# Editing a minibinder against a DUF3122 protein

Our target was a DUF3122 domain-containing protein from the cyanobacterial family Nostocaceae, possibly just one domain of it.

Target sequence: MQLEDTPEEILYRSQEKLNDELGNYWQVILFKRVNSNSNKISSINLRLVGFPGSQELPHPLPLKITTDTGKVLTAPDIFLDEAPAPTIAQYNFKDVLPQLSTQELLIGIPVGKQHFINLSIPKYVVQEWQEIALKS

The site lay across a set of strands and their adjoining loops, and facing it was a helical minibinder of 75 residues.

Starting binder: MRFFDKESAIGYVWGRAATIFVDERSVSESSLRELLSQIEDLLDNIDLSDSERRQFEEFAAYARNILEERRRRRR

Folding the sequences together gives this model.
């Protein structure tokens, strides 16, 4: 049998370079994979890629999300014990994304069990995320 | 492209790597090889700190692993 792994998934992506509260740069990437045959959502994830030479991230620790109304959500860590690189983190956003408004929000990046670095997600980025949520 | 300082060179390759790695299932092999060439250029020509160097070496390893996994699947 000859197998050619042609992706049968559509990828939707929002990628923005943002600063955390300490002034460090992050690539903040929301991406959704949809099975093109069934139109079922395979995954919705938020990936964080820290600037080289900066913060190495521990795993597994959940991401903290605080909405504009003060509601606190958590997103589970995709990486159980190792990531593809030490500055890459990824969190499952499938349950979080439908609970978000179109307003700005704050993410708490876990750098220890009880230590977070806050990163503000501007309104225009959250709007990109909401547009992706509607695509199929 | 010509870079005028270390931070700009790092930032450009970092941003490209982040984009490419999210698309790892569909990104072209030529894009992966170009990224590897850019990383090797940084490692060879920019005075990176030890932690910067290690992180770009990890990005290069990630890119190489994507190419090797594709080669295995073709067999």
């Amino acid at each position: 049998m000859q197998l050619e792994d042609t992706p049968e998934e559509i990828l939707y992506r929002s990628q923005e370079k943002l600063n955390d509260e300490l002034g460090n740069y992050w690539q903040v990437i929301l991406f959704k994979r949809v099975n093109s045959n069934s139109n079922k959502i395979s995954s919705i994830n938020l990936r964080l890629v820290g600037f080289p030479g900066s913060q190495e991230l521990p795993h597994p620790l959940p991401l903290k999300i605080t909405t504009d109304t003060g509601k606190v959500l958590t997103a589970p860590d995709i990486f159980l014990d190792e990531a593809p690189a030490p500055t890459i983190a990824q969190y499952n956003f499938k349950d979080v994304l439908p609970q978000l408004s179109t307003q700005e929000l704050l993410i708490g990046i876990p750098v220890g069990k009880q230590h977070f670095i806050n990163l503000s997600i501007p309104k225009y980025v959250v709007q990109e995320w909401q547009e992706i949520a509607l695509k199929s | 492209m010509r870079f005028f300082d270390k931070e700009s060179a790092i930032g450009y390759v970092w941003g490209r790597a982040a984009t490419i790695f999210v698309d790892e299932r569909s990104v072209s092999e030529s894009s992966l090889r170009e990224l590897l060439s850019q990383i090797e250029d940084l490692l060879d020509n920019i005075d990176l700190s030890d932690s910067e160097r290690r992180q770009f070496e990890e990005f290069a390893a990630y890119a190489r692993n994507i190419l090797e996994e594709r080669r295995r699947r073709r067999r």

The target's strands offered hydrophobic side chains, including Ile29, Phe31, Val49 and Ile88, among charged ones such as Arg33 and Arg47. Its loops added the rings of Phe51, Pro52 and Pro84.

Every structure and binding effect here was computed, and nothing was measured. Each mutant was made from, and compared with, the working design, meaning the best one up to that point.

## 1. Asn45→Asp

Asn45→Asp was computed to be neutral, and the working design stayed as it was. Neither residue held a lasting contact with the target from this spot on the binder's second helix, so the new charge presumably had little to act on.

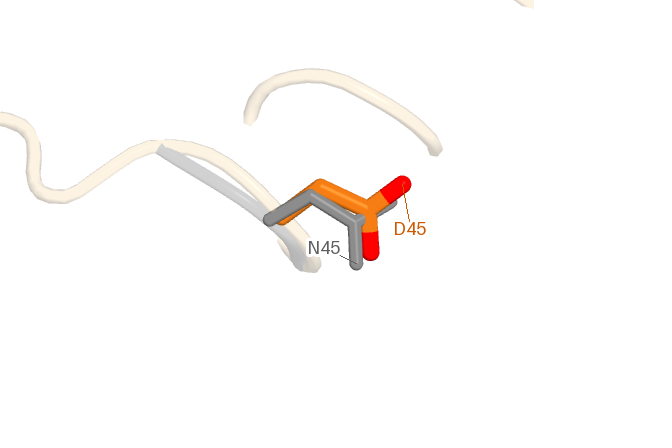
Asn45→Asp is shown with the old side chain gray and the new one orange; target residues, blue in close-ups, are too distant to appear here. Here and below, any dashes link polar atoms that lie close in one sampled model; the text counts only contacts that most of the models share.

## 2. Ile10→Phe

Ile10→Phe was computed to be strongly unfavorable. On the binder's first helix, isoleucine had rested against target Phe51 and Pro52. With phenylalanine, the binder could not be placed reliably. The larger, stiffer ring may have crowded that loop.

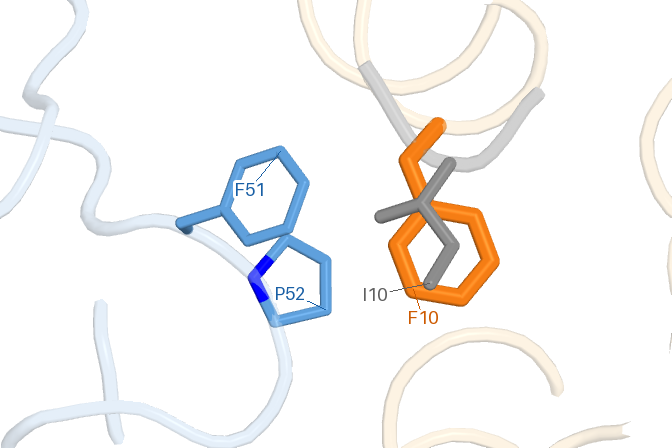
Ile10→Phe is shown beside target Phe51 and Pro52.

## 3. Trp14→Phe and Asp23→Phe

Together, Trp14→Phe and Asp23→Phe were computed to be highly unfavorable. Both sat on the first helix. Trp14 had covered target Lys17, Tyr25 to Gln27 and Val49 to Pro52, hydrogen-bonding to the backbone of Val49 and Gly50, while Asp23 had touched target Leu11. Phenylalanine lacks both tryptophan's ring NH and aspartate's charge. No trustworthy complex emerged, and this mutant could not separate the edits.

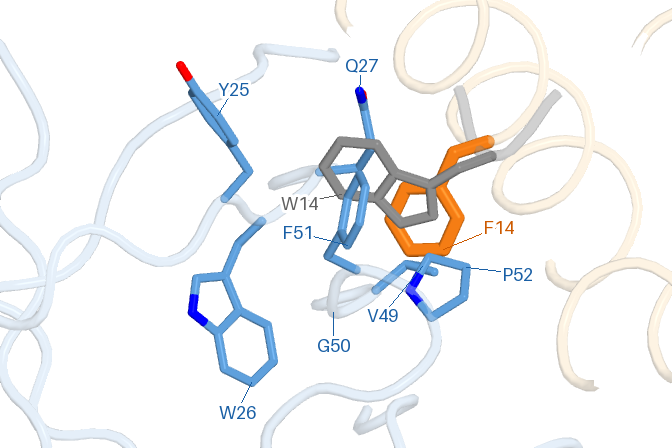
Trp14→Phe is shown with target Tyr25 to Gln27 and Val49 to Pro52.

## 4. Asp23→Trp

The computed effect of Asp23→Trp was strongly unfavorable. Tryptophan lay against target Leu11 as aspartate had. Binder Glu24 even gained a salt bridge to target Arg47, and the charges of binder Arg25 and target Arg33 moved apart. These contacts did not explain the loss, though bulk may be unwelcome here.

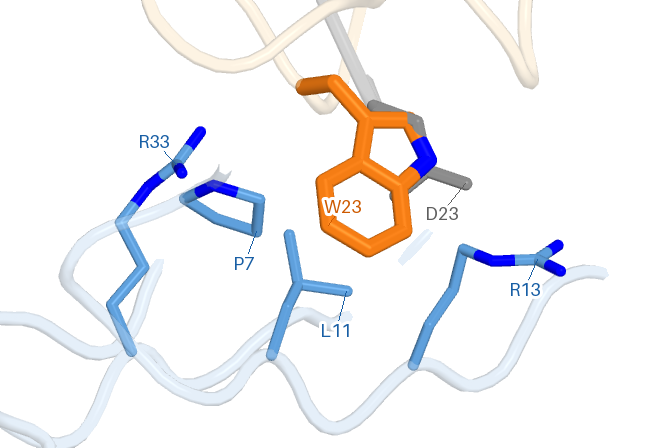
Asp23→Trp is shown among target Pro7, Leu11, Arg13 and Arg33.

## 5. Asn65→Arg

Asn65→Arg was computed to be favorable and entered the working design. Asparagine, on the third helix, had no settled partner, whereas arginine hydrogen-bonded to the backbone of target Pro84. The likely lesson was reach: a longer donor could get to a loop carbonyl that the shorter one missed.

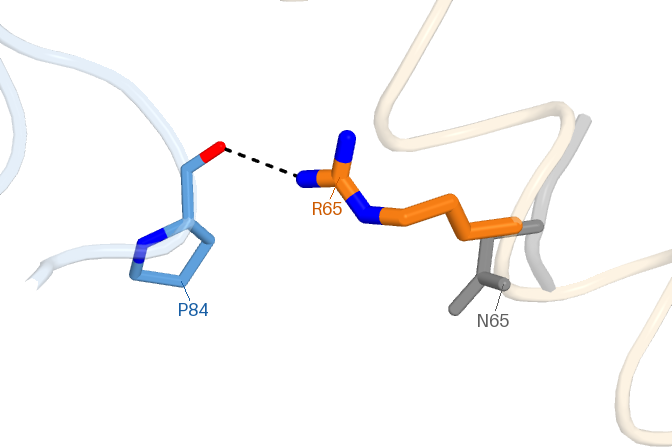
Asn65→Arg is shown next to target Pro84.

## 6. Asp23→Asn

Asp23→Asn made little computed difference and was not kept. The contact with target Leu11 faded to a graze. Since asparagine is about aspartate's size but uncharged, the negative charge seemed dispensable in this design.

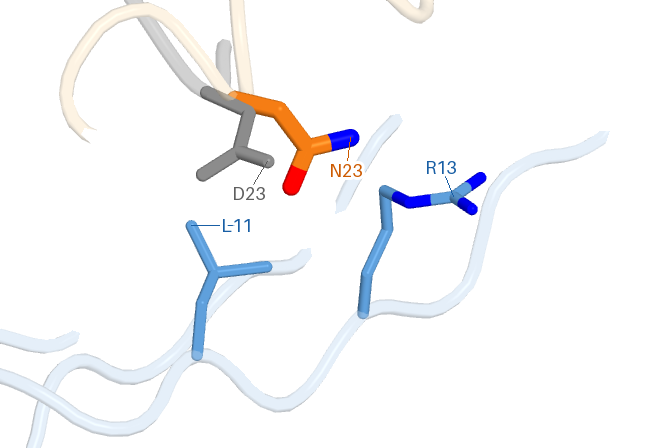
Asp23→Asn is shown with target Leu11 and Arg13.

## 7. Trp14→Gly

Trp14→Gly was computed to be very unfavorable. Tryptophan's broad packing and hydrogen bonds gave way to a faint touch on target Phe51 and Pro52. Binder Ile10 also lost target Pro52, and binder Val22 lost target Phe31. New contacts from binder Phe21 and Asp23 apparently could not make up for stripping away the side chain.

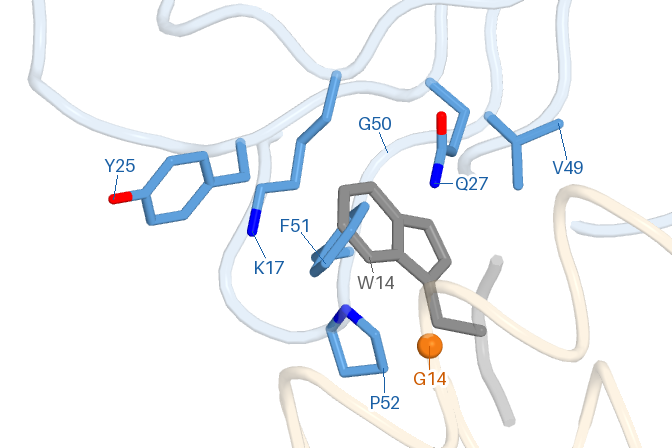
Trp14→Gly is shown with target Lys17, Tyr25, Gln27 and Val49 to Pro52.

## 8. Trp14→Phe

On its own, Trp14→Phe was computed to be strongly unfavorable. The binder had no dependable placement, so this edit could do harm without Asp23→Phe. Being aromatic was evidently not enough to stand in for tryptophan, perhaps because the ring fitted differently and could not hydrogen-bond to the target backbone.

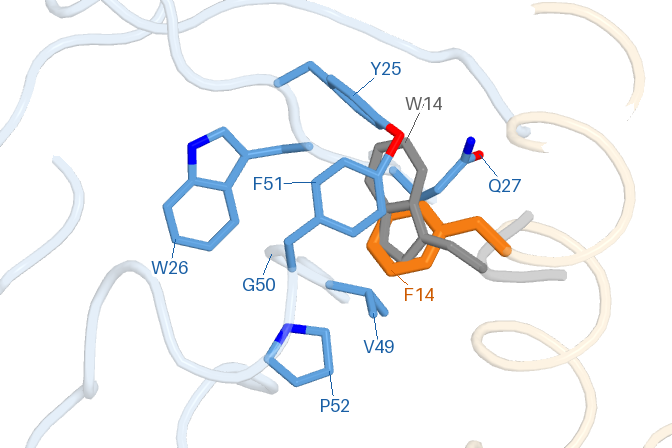
Trp14→Phe is shown against target Tyr25 to Gln27 and Val49 to Pro52.

## 9. Glu7→Leu and Trp14→Gln

The pairing of Glu7→Leu with Trp14→Gln was computed to be highly unfavorable. Glu7, on the first helix, had only brushed target Phe51. Glutamine can donate hydrogen bonds but offers much less nonpolar surface than tryptophan. That made position 14 the likelier cause, although the complex was too uncertain to read and neither edit was tried alone.

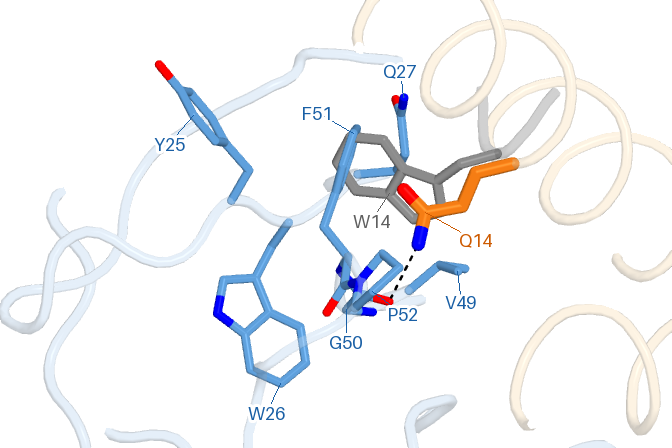
Trp14→Gln is shown with target Tyr25 to Gln27 and Val49 to Pro52.

## 10. Trp14→Gly and Tyr62→Ile

Combining Trp14→Gly and Tyr62→Ile was computed to be very unfavorable. From the third helix, Tyr62 had hydrogen-bonded to target Arg47 and leaned on target Pro84 and Ile88. The mutant gave no credible arrangement. Because the glycine edit was already damaging alone, we learned little about isoleucine.

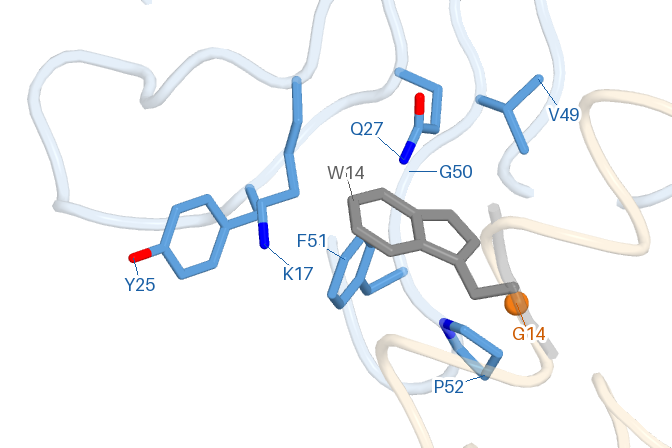
Trp14→Gly is shown near target Lys17, Tyr25, Gln27 and Val49 to Pro52.

## 11. Tyr62→Val

Tyr62→Val was computed to be unfavorable by a wide margin. Valine still met target Pro84 but lost Ile88 and the hydrogen bond to Arg47. Binder Gln55 also shifted from target Gly53 and Ser54 to a hydrogen bond with Thr87. A short, nonpolar side chain probably could not bridge loop and strands as tyrosine had.

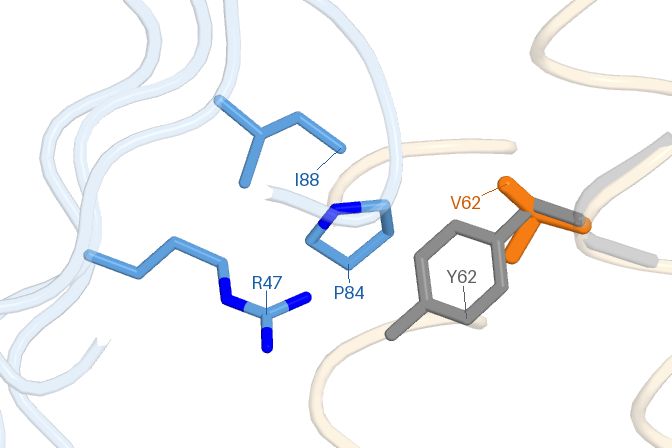
Tyr62→Val is shown with target Arg47, Pro84 and Ile88.

## 12. Tyr62→Lys

For Tyr62→Lys, the computed result was strongly unfavorable. No reliable complex was available to explain it. Lysine has length, but it lacks a flat ring for packing, and it would plausibly bring a positive charge near target Arg47.

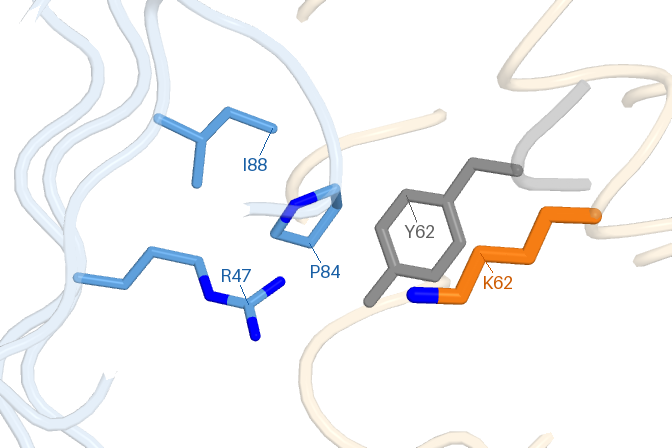
Tyr62→Lys is shown beside target Arg47, Pro84 and Ile88.

## 13. Val22→Ile

Val22→Ile was computed to be highly unfavorable. This first-helix position kept target Ile29 and Phe31 and its backbone hydrogen bond to target Arg33, while trading Leu11 for Arg47. Binder Gln55 again switched its hydrogen bonding to target Thr87. Those changes hardly explained so large a loss; perhaps the fit left no room for an extra carbon.

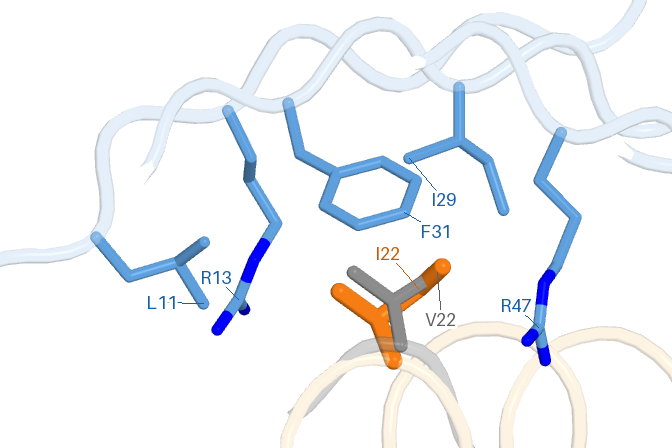
Val22→Ile is shown among target Leu11, Arg13, Ile29, Phe31 and Arg47.

## 14. Trp14→Val and Thr19→Ser

Trp14→Val with Thr19→Ser was computed to be favorable, and both joined Arg65 in the working design. Of tryptophan's partners, valine retained only target Phe51. Further along the helix, Thr19 had hydrogen-bonded to target Gln15, whereas serine engaged target Arg13 through both side chain and backbone.

The interface rearranged around them. Binder Glu52 met target Pro52, and binder Gln55 left target Gly53 to hydrogen-bond with Thr87 and the backbone of Gly50, formerly a partner of tryptophan. Meanwhile binder Ile10 lost target Phe51, and binder Arg54 lost its salt bridge to target Glu56.

So tryptophan was replaceable after all, possibly because valine preserved some packing while other residues supplied hydrogen bonds. Neither edit was isolated, so the credit belonged to the pair.

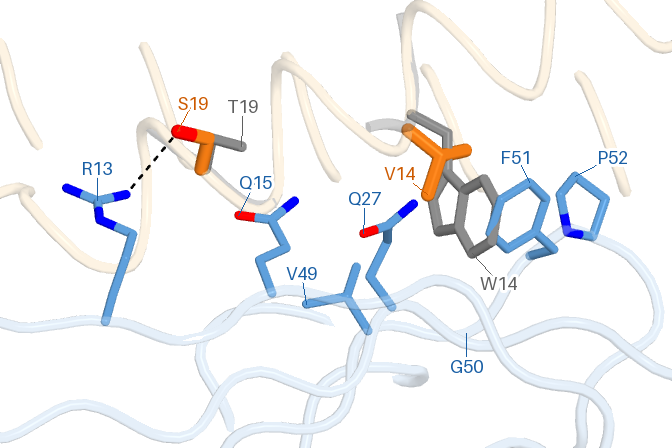
Trp14→Val and Thr19→Ser are shown with target Arg13, Gln15, Gln27 and Val49 to Pro52.

## 15. Val22→Ser

Val22→Ser was computed to be unfavorable and was dropped. Serine kept target Phe31 and the backbone bond to Arg33, and added a hydrogen bond to Arg13. However, it gave up target Ile29 and Arg47, and binder Phe56 lost target Pro52. The polar gain seemingly did not repay the lost packing.

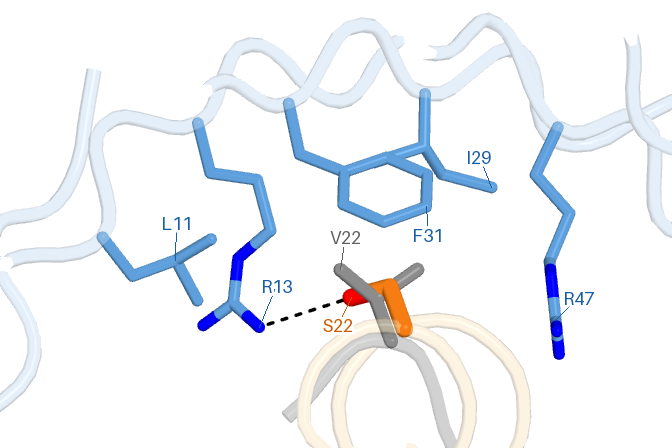
Val22→Ser is shown with target Leu11, Arg13, Ile29, Phe31 and Arg47.

## 16. Gln55→His

Gln55→His, computed to be favorable, was carried into the working design. From the third helix, histidine preserved the hydrogen bond to the backbone of target Gly50 and the contact with Pro52. It also reached target Phe51, and packed against Thr87 instead of hydrogen-bonding to it. Binder Ile10 regained target Phe51. A ring able to both pack and donate probably suited this loop, even though binder Glu58 came near the like-charged target Glu56.

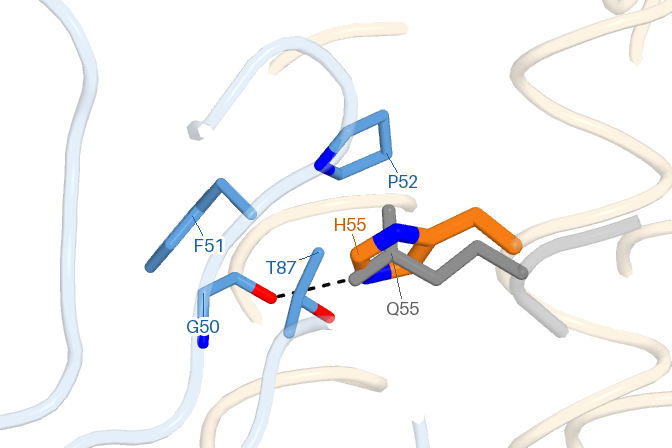
Gln55→His is shown with target Gly50, Phe51, Pro52 and Thr87.

## 17. Arg25→His

Arg25→His was computed to be roughly neutral, so arginine stayed. From a binder loop, it had formed a salt bridge with target Glu9 while lying against the similarly charged target Arg33. Histidine kept no persistent contact. Losing an attraction and a repulsion together may have canceled out.

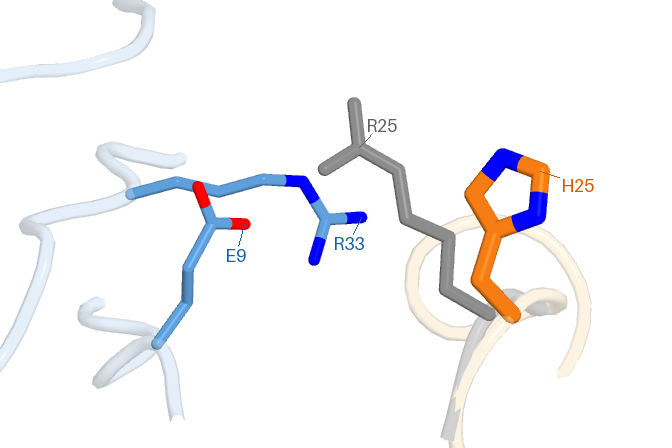
Arg25→His is shown with target Glu9 and Arg33.

## What this target wants from a binder

The best design was mutant 16, carrying Trp14→Val, Thr19→Ser, Gln55→His and Asn65→Arg. It was computed to be far more favorable than the start, with a confidently predicted interface.

Final binder: MRFFDKESAIGYVVGRAASIFVDERSVSESSLRELLSQIEDLLDNIDLSDSERRHFEEFAAYARRILEERRRRRR

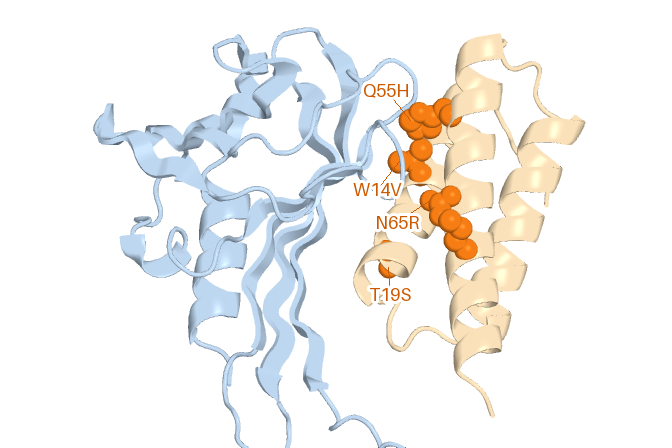
The whole final complex is shown with the target pale blue, the binder pale orange and side chains that differ from the start as orange spheres.

On the binder's first helix, the predictions favored closely sized hydrophobic residues: Ile10 against target Phe51 and Pro52, and Val22 against target Ile29 and Phe31. They preferred Val14 and Ser19 as a pair, with serine bonding to target Arg13, although every other mutant that replaced Trp14 fared far worse.

On the third helix, they favored hydrogen-bonding side chains with a ring or a long reach: His55 at the target's Gly50 to Pro52 stretch, Tyr62 among target Arg47, Pro84 and Ile88, and Arg65 at the backbone of target Pro84.

They argued against phenylalanine at binder position 10, isoleucine or serine at 22, tryptophan at 23, and valine or lysine at 62. Changes of charge through Asp23→Asn, Arg25→His and Asn45→Asp mattered little, suggesting that predicted binding depended more on fit and well-placed hydrogen bonds than on those charges.